# A minibinder against a putative Bacteroidota metallo-hydrolase

The site on this putative metallo-hydrolase from Bacteroidota posed a problem of mixed chemistry. Aromatic and aliphatic side chains lay among arginines and the polar backbone of several loops, so a binder had to cover greasy surface while accommodating groups that are costly to remove from water.

Target sequence: MELKTFYFNALRTCCYLVYDQTGHCIIIDPGCFGHTEEQRLAGYILNNNLNPLYIVNTHCHFDHLMGLGFVRKTFNIPFRMHPLEIENLKRAANYAQLFGFYMIQPGSDYTALSDGEVLTFGNSELKVIHTPGHSPGSVCLYDTKGDVLFTGDLLFAGSVGRTDLPGGDYDQLMDSLSKKIGVLPHQTRIYPGHGPSSTLADEFAVNPYLQHLV

Starting minibinder, 65 residues: MKEFLESLTDEELLKFARERAADLEKYTKENGLEQDEYEPPELVRMLSIFYAAVYFAMNVLYDKR

The two are predicted to dock like this:
Amino acid sequence: MELKTFYFNALRTCCYLVYDQTGHCIIIDPGCFGHTEEQRLAGYILNNNLNPLYIVNTHCHFDHLMGLGFVRKTFNIPFRMHPLEIENLKRAANYAQLFGFYMIQPGSDYTALSDGEVLTFGNSELKVIHTPGHSPGSVCLYDTKGDVLFTGDLLFAGSVGRTDLPGGDYDQLMDSLSKKIGVLPHQTRIYPGHGPSSTLADEFAVNPYLQHLV
Amino acid sequence: MKEFLESLTDEELLKFARERAADLEKYTKENGLEQDEYEPPELVRMLSIFYAAVYFAMNVLYDKR
């Protein structure tokens, strides 16, 4: 399984393009905003002869989906999200415009993600883990073979996602971290929605927000 | 920073957030950091300020709907 990280929009939101030797890929959190960033994503896909199968979002805060409309139109592929993100999806352009970002509101069609569902592309798989707290429909995507975890805004290097936004819940966040993420192999490498990659071992050892969970 | 943001009116908060977004775009472009994983300490501080303003403003405006 191969991974390309893009940093998109003013929040430097991580978009992950994940593929394998078959050239089939998925697009995680397409935050591309404006022509240059859109062409960077599409150009990489075309220049590497990749075949995008679907989009999957860890959650639907606006910075994680600013490029959703572009990607759906360009590649004619379905969009996957947890159903509890529907209000975030519907309000995305309204929130973005408040900060001067004039994104096109994407259509609300989606294919539901379910907790425990296995997503497939080529010969590769990602397991959906429903990890509410930052948002009600936040998910992580876990590669059991390579011990890779896409954490969205649940867990960052040195921090955790905020829970003081609408639909956020601190107790849910801590339960998700302890009961669902803390039980994974400690060598698991995390790829968050913002900031650098890390490992679960490092985060549970030194992340100040996790110290009471060990 | 939280106390400062809490002291702002809704309009002042949005203005503050938009100015911080412009500062970020300028800094990353001028320093060639748009696609660089490395984030210098000043960029990290600028991002933290912007994130606080964005999320605080979203919460205020969401409650008015």
């Amino acid at each position: 399984m191969e991974l390309k990280t893009f940093y998109f929009n003013a929040l430097r939101t991580c978009c992950y393009l994940v593929y394998d030797q078959t050239g089939h890929c998925i697009i995680i959190d397409p935050g591309c905003f404006g022509h240059t960033e859109e062409q960077r994503l599409a150009g990489y896909i075309l220049n590497n002869n990749l075949n995008p199968l679907y989009i999957v979002n860890t959650h639907c805060h606006f910075d994680h989906l600013m490029g959703l409309g572009f990607v759906r139109k360009t590649f004619n592929i379905p969009f996957r999200m947890h159903p509890l993100e529907i209000e975030n999806l519907k309000r995305a352009a309204n929130y973005a415009q408040l900060f001067g970002f004039y994104m096109i509101q994407p259509g609300s069609d989606y294919t539901a993600l379910s907790d425990g569902e296995v997503l497939t592309f080529g010969n590769s798989e990602l397991k959906v883990i429903h990890t509410p707290g930052h948002s009600p429909g936040s998910v992580c995507l876990y590669d059991t073979k390579g011990d890779v975890l896409f954490t969205g805004d649940l867990l960052f290097a040195g921090s955790v996602g905020r829970t003081d936004l609408p639909g956020g819940d601190y107790d849910q966040l801590m339960d998700s971290l302890s009961k669902k993420i803390g039980v994974l192999p400690h060598q698991t490498r995390i790829y968050p929605g913002h900031g650098p990659s890390s490992t679960l071992a490092d985060e549970f050892a030194v992340n100040p927000y996790l110290q009471h969970l060990v | 920073m939280k106390e400062f943001l809490e002291s702002l009116t809704d309009e002042e908060l949005l203005k503050f957030a938009r100015e911080r977004a412009a500062d970020l775009e300028k800094y990353t472009k001028e320093n060639g950091l748009e696609q660089d994983e490395y984030e210098p300490p000043e960029l990290v501080r600028m991002l933290s300020i912007f994130y606080a303003a964005v999320y605080f403003a979203m919460n205020v405006l969401y409650d008015k709907r």

Every structure and binding outcome here was computed, and none rests on an experimental measurement. Each round was compared with the parent, meaning the best design up to that point.

## The binder's central loop and its flanking helices

Round 1. With D36->E + F50->L in place, predicted binding was weaker than for the parent, and the starting design was kept. In the parent, loop residue D36 made a backbone hydrogen bond to target R12, while F50 on helix 3 lay against target A10, L11 and F101. The variant could not be placed reliably. A longer acid might have disturbed the loop, or the smaller leucine might have fitted less well in this background, but the paired mutations left the cause open.

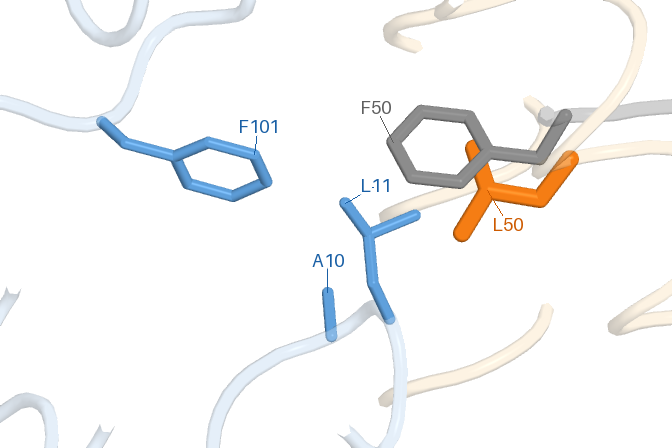
F50->L near target A10, L11 and F101, with the old side chain in gray, the new one in orange and target residues in blue. Here and below, any dashes link polar atoms that lie close in one sampled model; only those that persist from model to model count as bonds in the text.

Round 2. The E37->D + E39->D variant probably bound worse, according to the prediction, and was dropped. In the parent's loop, E37 rested on target Y7 and P196, and E39 formed a salt bridge with target R12. The variant gave no trustworthy pose. Aspartate keeps the charge but is a methylene shorter, which suggested that reach mattered at one or both positions.

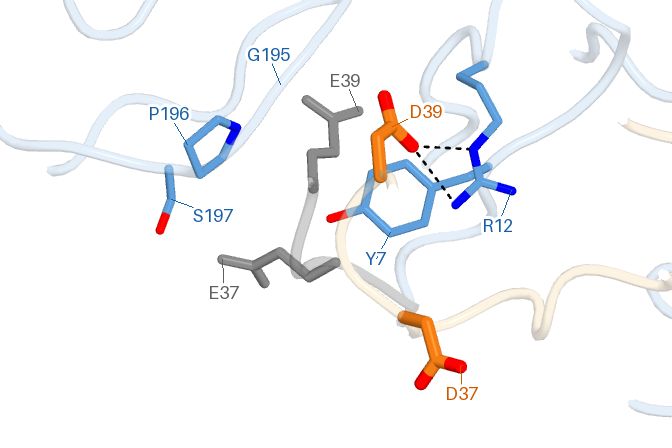
E37->D + E39->D with target Y7, R12, G195, P196 and S197.

Round 3. With L24->V, the modelled association seemed to improve greatly, and this variant became the parent. L24 on helix 2 had only grazed target A10, and V24 grazed both A10 and target R12. Such marginal contacts did not explain so large a gain. Possibly the shorter side chain let helix 2 settle more comfortably beside this target loop.

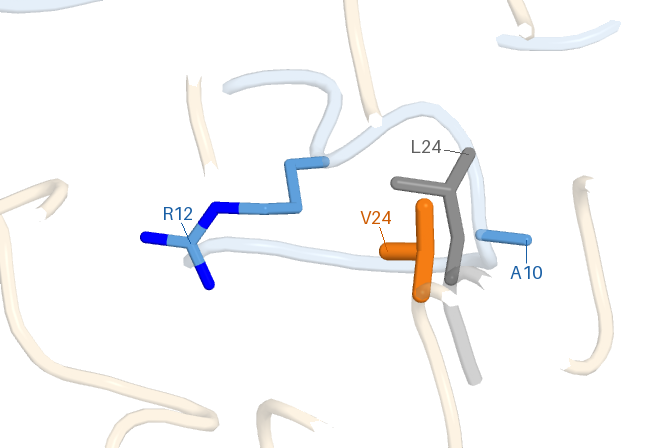
L24->V beside target A10 and R12.

Round 4. With A21->D + E37->N in place, computed binding was far weaker than for the parent, and neither mutation was kept. A21 on helix 2 had sat at the very edge of target A10 and F101, and E37 had lain on target Y7 and P196. No dependable complex emerged. Aspartate would have brought a charge beside nonpolar groups, while asparagine shortened and neutralized the loop residue. Either could have been responsible.

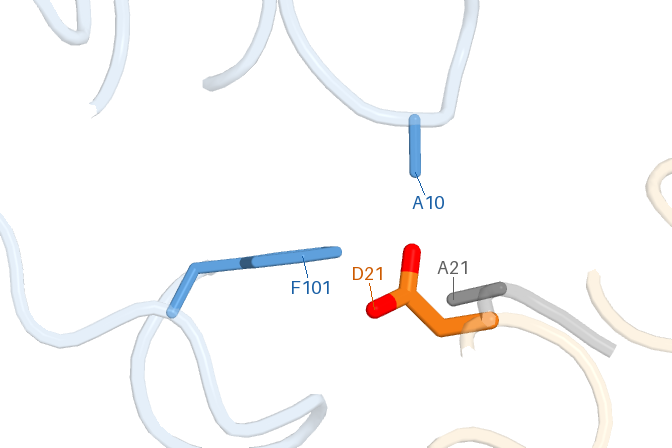
A21->D, laid onto the parent's pose, near target A10 and F101.

## The binder's C-terminus

Round 5. The R65->V variant was predicted to bind better and was carried forward. The binder's terminal arginine had found no lasting partner, whereas valine nestled against R91, N94, Y95 and L98 on a target helix. Elsewhere, binder Y51 gained contact with target H194, and binder M58 gained contact with target F62 and a backbone hydrogen bond to target Y95. A compact nonpolar residue plausibly suited the tyrosine and leucine surface, and it also removed a positive side chain from the neighborhood of target R91.

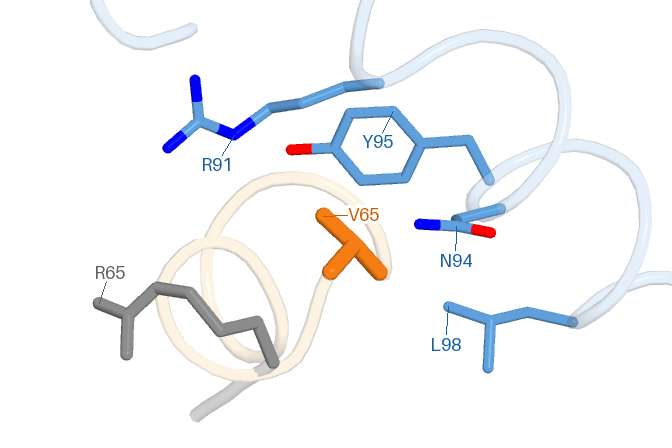
R65->V with target R91, N94, Y95 and L98.

## Around target Y7 and R12

Round 6. With E37->M, the predicted association seemed to deteriorate sharply, so the parent stood. Methionine touched target Y7 and P196 just as glutamate had. However, binder E34 lost its backbone hydrogen bond to target R12, and binder Y51 lost contact with target H194. Covering the same residues was apparently insufficient, and the carboxylate may have helped to keep the loop in position.

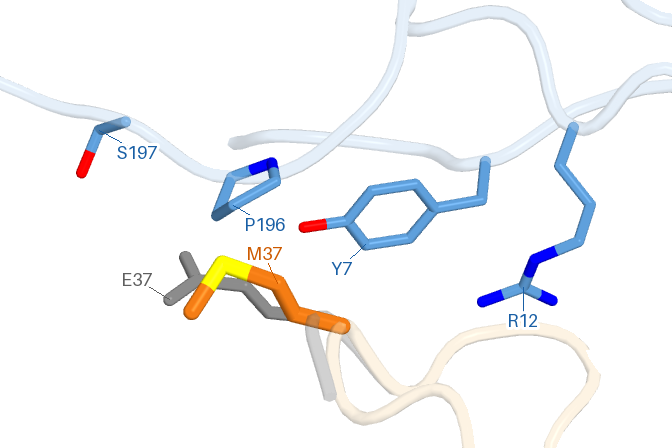
E37->M with target Y7, R12, P196 and S197.

Round 7. With E39->K in place, binding was expected to be far weaker than for the parent, and the mutation was set aside. Lysine could not reproduce the salt bridge from E39 to target R12, and the variant's placement was uncertain. The lost attraction and the new like charge may have contributed, although this round could not distinguish charge from a poor fit peculiar to lysine.

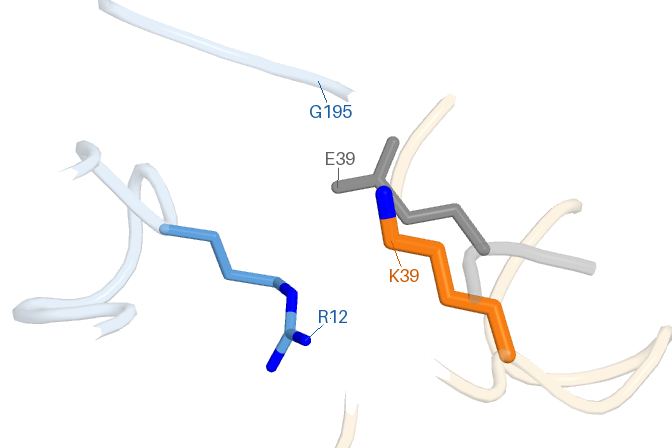
E39->K near target R12 and G195.

Round 8. The L33->W + E37->W variant probably bound far worse, as modelled, and was discarded. L33 had made a backbone hydrogen bond to target R12, and E37 had met target Y7 and P196. No credible pose was found for the variant. Tryptophan can make the same backbone bonds, so the likelier problems were bulky rings distorting the loop or the loss of glutamate at position 37.

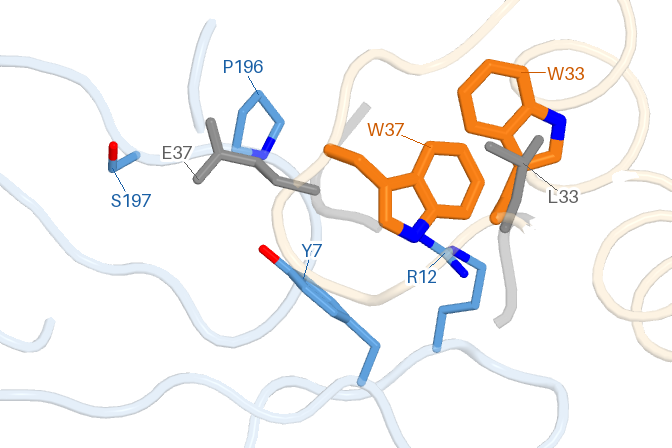
L33->W + E37->W, laid onto the parent's pose, with target Y7, R12, P196 and S197.

## The helical face opposite target F99 and its neighbors

Round 9. With A17->P + L43->V, the computed association seemed to deteriorate severely, and the parent was retained. A17 on helix 2 had touched target F99, and L43 on helix 3 had leaned on target R12. The new contacts could not be determined. Proline lacks the amide hydrogen that a helix needs, making it a natural suspect, but the shorter valine could also have withdrawn support from R12.

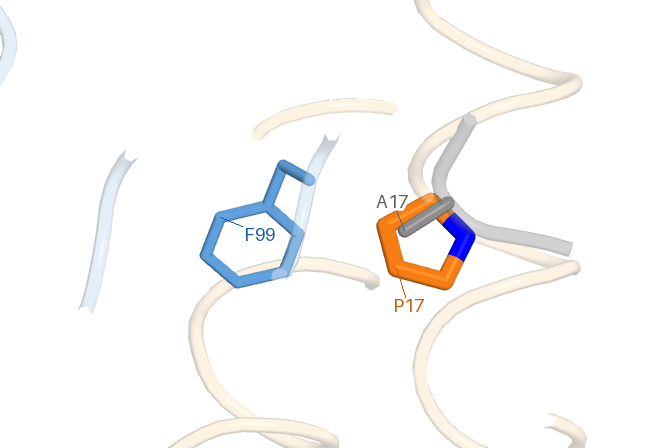
A17->P, laid onto the parent's pose, beside target F99.

Round 10. With M58->R + N59->H in place, predicted binding fell far below the parent's, and the pair was rejected. On helix 3, M58 had lain among target F62, Y95, F99 and L165, while N59 hydrogen-bonded to the backbone of target D164 and touched L165. The variant had no well-defined binding mode. Burying arginine in such hydrophobic surroundings would probably be expensive, though its effect was not separated from that of histidine.

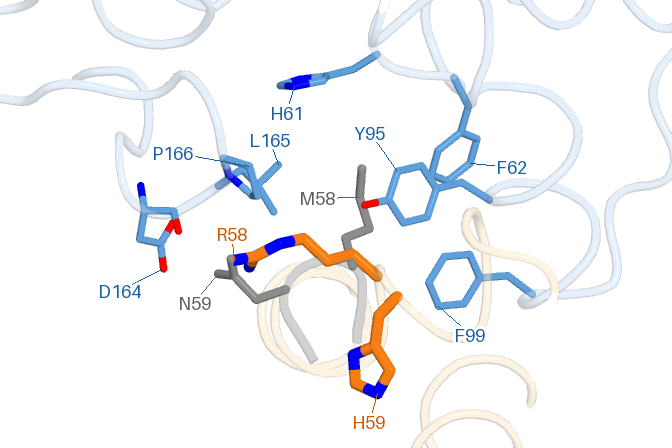
M58->R + N59->H, laid onto the parent's pose, with target F62, Y95, F99, D164 and L165.

Round 11. The A21->E variant was computed to bind far worse and was not kept. Alanine had only skimmed target A10 and F101. Glutamate pressed against both, and binder F50 lost its contact with F101. Closer contact here meant placing a carboxylate beside nonpolar surface and perhaps crowding out a better partner. This also fitted the result with aspartate in round 4.

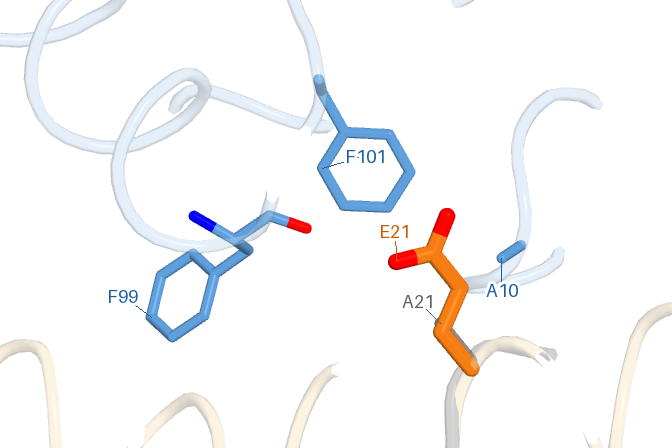
A21->E with target A10, F99 and F101.

Round 12. With F50->L + L61->F, the modelled association seemed to improve, and both helix 3 mutations entered the parent. L50 still met target A10 and L11 but no longer reached F101. F61 lay on target L98, as leucine had, and binder L47 gained contact with target L11. The ring may have covered L98 more fully, or the smaller L50 may have let its neighbors settle. F50->L had also appeared in the unfavorable pair of round 1, so its own contribution remained unresolved.

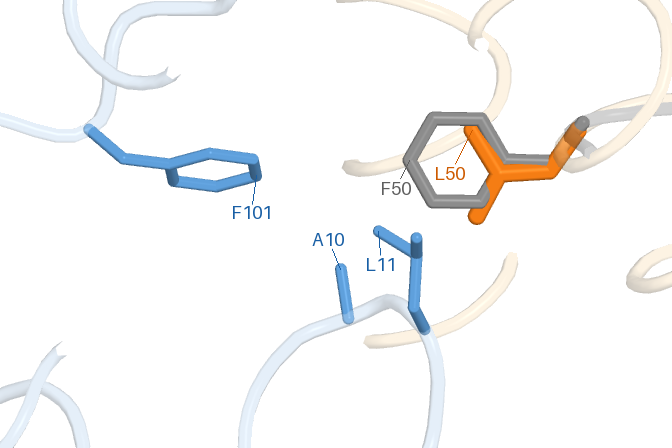
F50->L with target A10, L11 and F101.

Round 13. With V54->W + Y62->I in place, expected binding was far weaker than for the parent, which stayed unchanged. On helix 3, V54 had fitted against target F62 and F99, and Y62 had hydrogen-bonded to target R91 while touching both R91 and P166. The variant could not be positioned with confidence. Tryptophan may have overfilled a valine-sized space, and isoleucine offered neither the ring nor the hydroxyl of tyrosine.

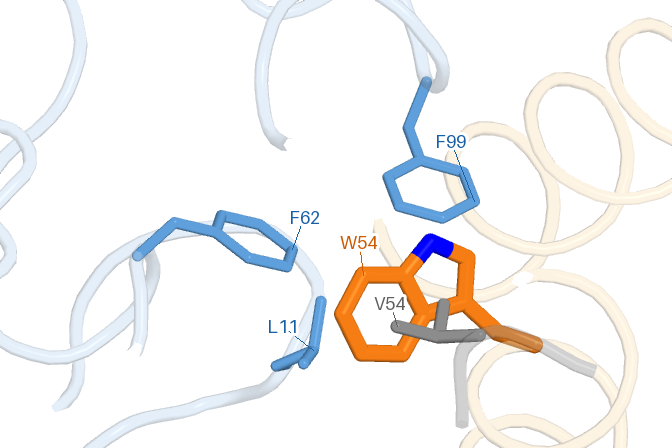
V54->W, laid onto the parent's pose, with target L11, F62 and F99.

Round 14. The N59->L variant probably bound about equally, by the prediction, and N59 was retained. Leucine gave up the hydrogen bond to the backbone of target D164, stayed against target L165 and reached P166. Binder M58 meanwhile lost contact with target F99. The added nonpolar contact appeared roughly to offset these losses.

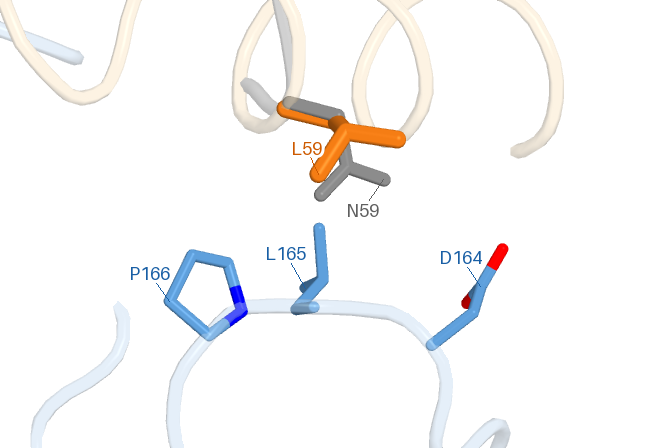
N59->L beside target D164, L165 and P166.

## The central loop beside the target's strand

Round 15. With Q35->D, the computed association seemed to hold, and the parent was left as it was. Q35 had hydrogen-bonded to the backbone of target Y7 and lain against target Y7 and R40. Aspartate kept the R40 contact and formed a salt bridge with target K4. That bridge may have compensated for leaving Y7, and for the loss of binder L14's contact with target F99 and binder E34's backbone bond to target R12.

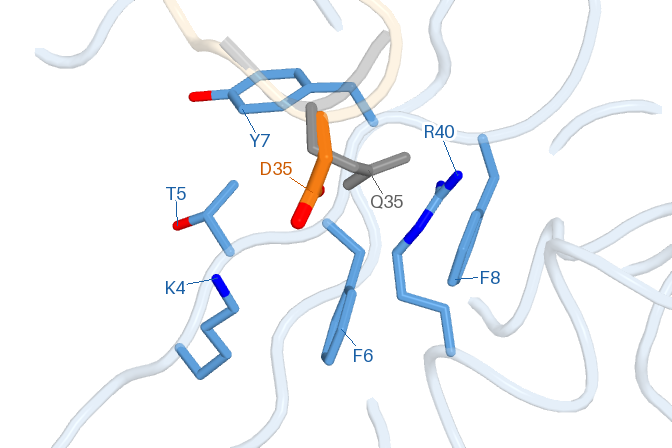
Q35->D with target K4, F6, Y7, F8 and R40.

Round 16. With D36->S + E39->R in place, predicted binding was about the same as for the parent, and the pair was not adopted. Serine preserved the backbone hydrogen bond to target R12. Arginine replaced the salt bridge with a like charge near R12, but also lay against target G195. Binder V24 and T28 closed onto R12, while binder L14 left target F99. The new packing may have balanced the repulsion. The salt bridge was thus dispensable in this setting, and charge alone seemed an incomplete explanation for round 7.

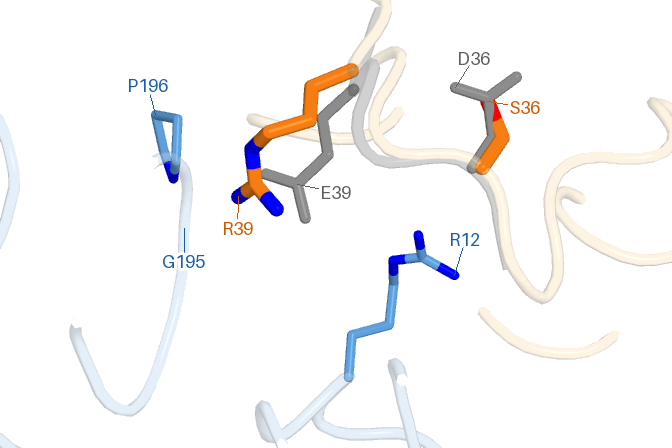
D36->S + E39->R with target R12, G195 and P196.

Round 17. The Q35->F variant was predicted to bind far worse and was dropped. Phenylalanine kept none of glutamine's contacts with target Y7 and R40 and found no stable alternative. The binder shifted, parting its L14 from target F99, its E34 from target R12 and its L47 from target L11. Together with the tolerated aspartate, this suggested that position 35 needed a polar group to anchor the loop.

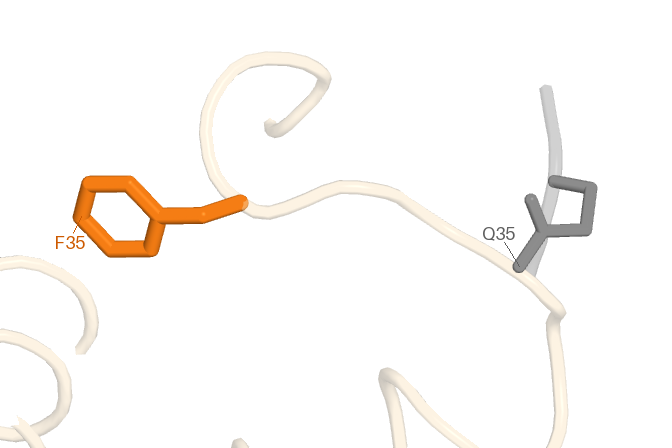
Q35->F, with the parent laid onto the variant's pose and no target residue near enough to be drawn.

## The whole interface

The best design carried L24->V + F50->L + L61->F + R65->V and was predicted to bind far better than the start, with a confidently modelled interface.

Final sequence: MKEFLESLTDEELLKFARERAADVEKYTKENGLEQDEYEPPELVRMLSILYAAVYFAMNVFYDKV

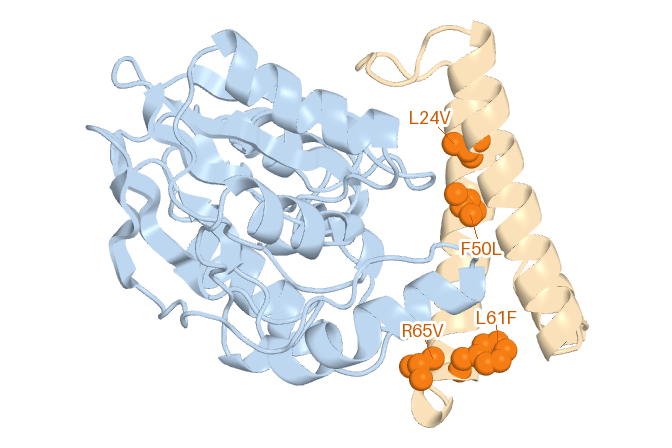
The final complex, with the target in pale blue, the binder in pale orange and side chains that differ from the start as orange spheres.

The predictions favored a largely nonpolar helical face. Binder L14, A17, V54, A57, M58 and F61 covered the target patch formed by F62, Y95, L98 and F99, and a compact valine at position 65 extended that cover. Binder L47 and L50 met target L11, with leucine at 50 favored in company with phenylalanine at 61. Near target A10, small uncharged side chains were preferred: alanine at binder position 21 and valine at 24. Binder R18, Y51 and Y62 added hydrogen bonds, while position 59 accepted either asparagine or leucine.

In the binder's loop, the predictions favored backbone hydrogen bonds from positions 33, 34 and 36 to target R12, a polar residue such as glutamine or aspartate at 35, and glutamate at 37. Glutamate also suited position 39, although arginine was tolerated alongside S36.

The clearest things to avoid in the binder, by these predictions, were an acid at 21, methionine at 37, lysine at 39 and phenylalanine at 35. Proline in helix 2, tryptophan in the loop or at 54, and arginine at 58 also looked unfavorable, but each was seen only together with another mutation.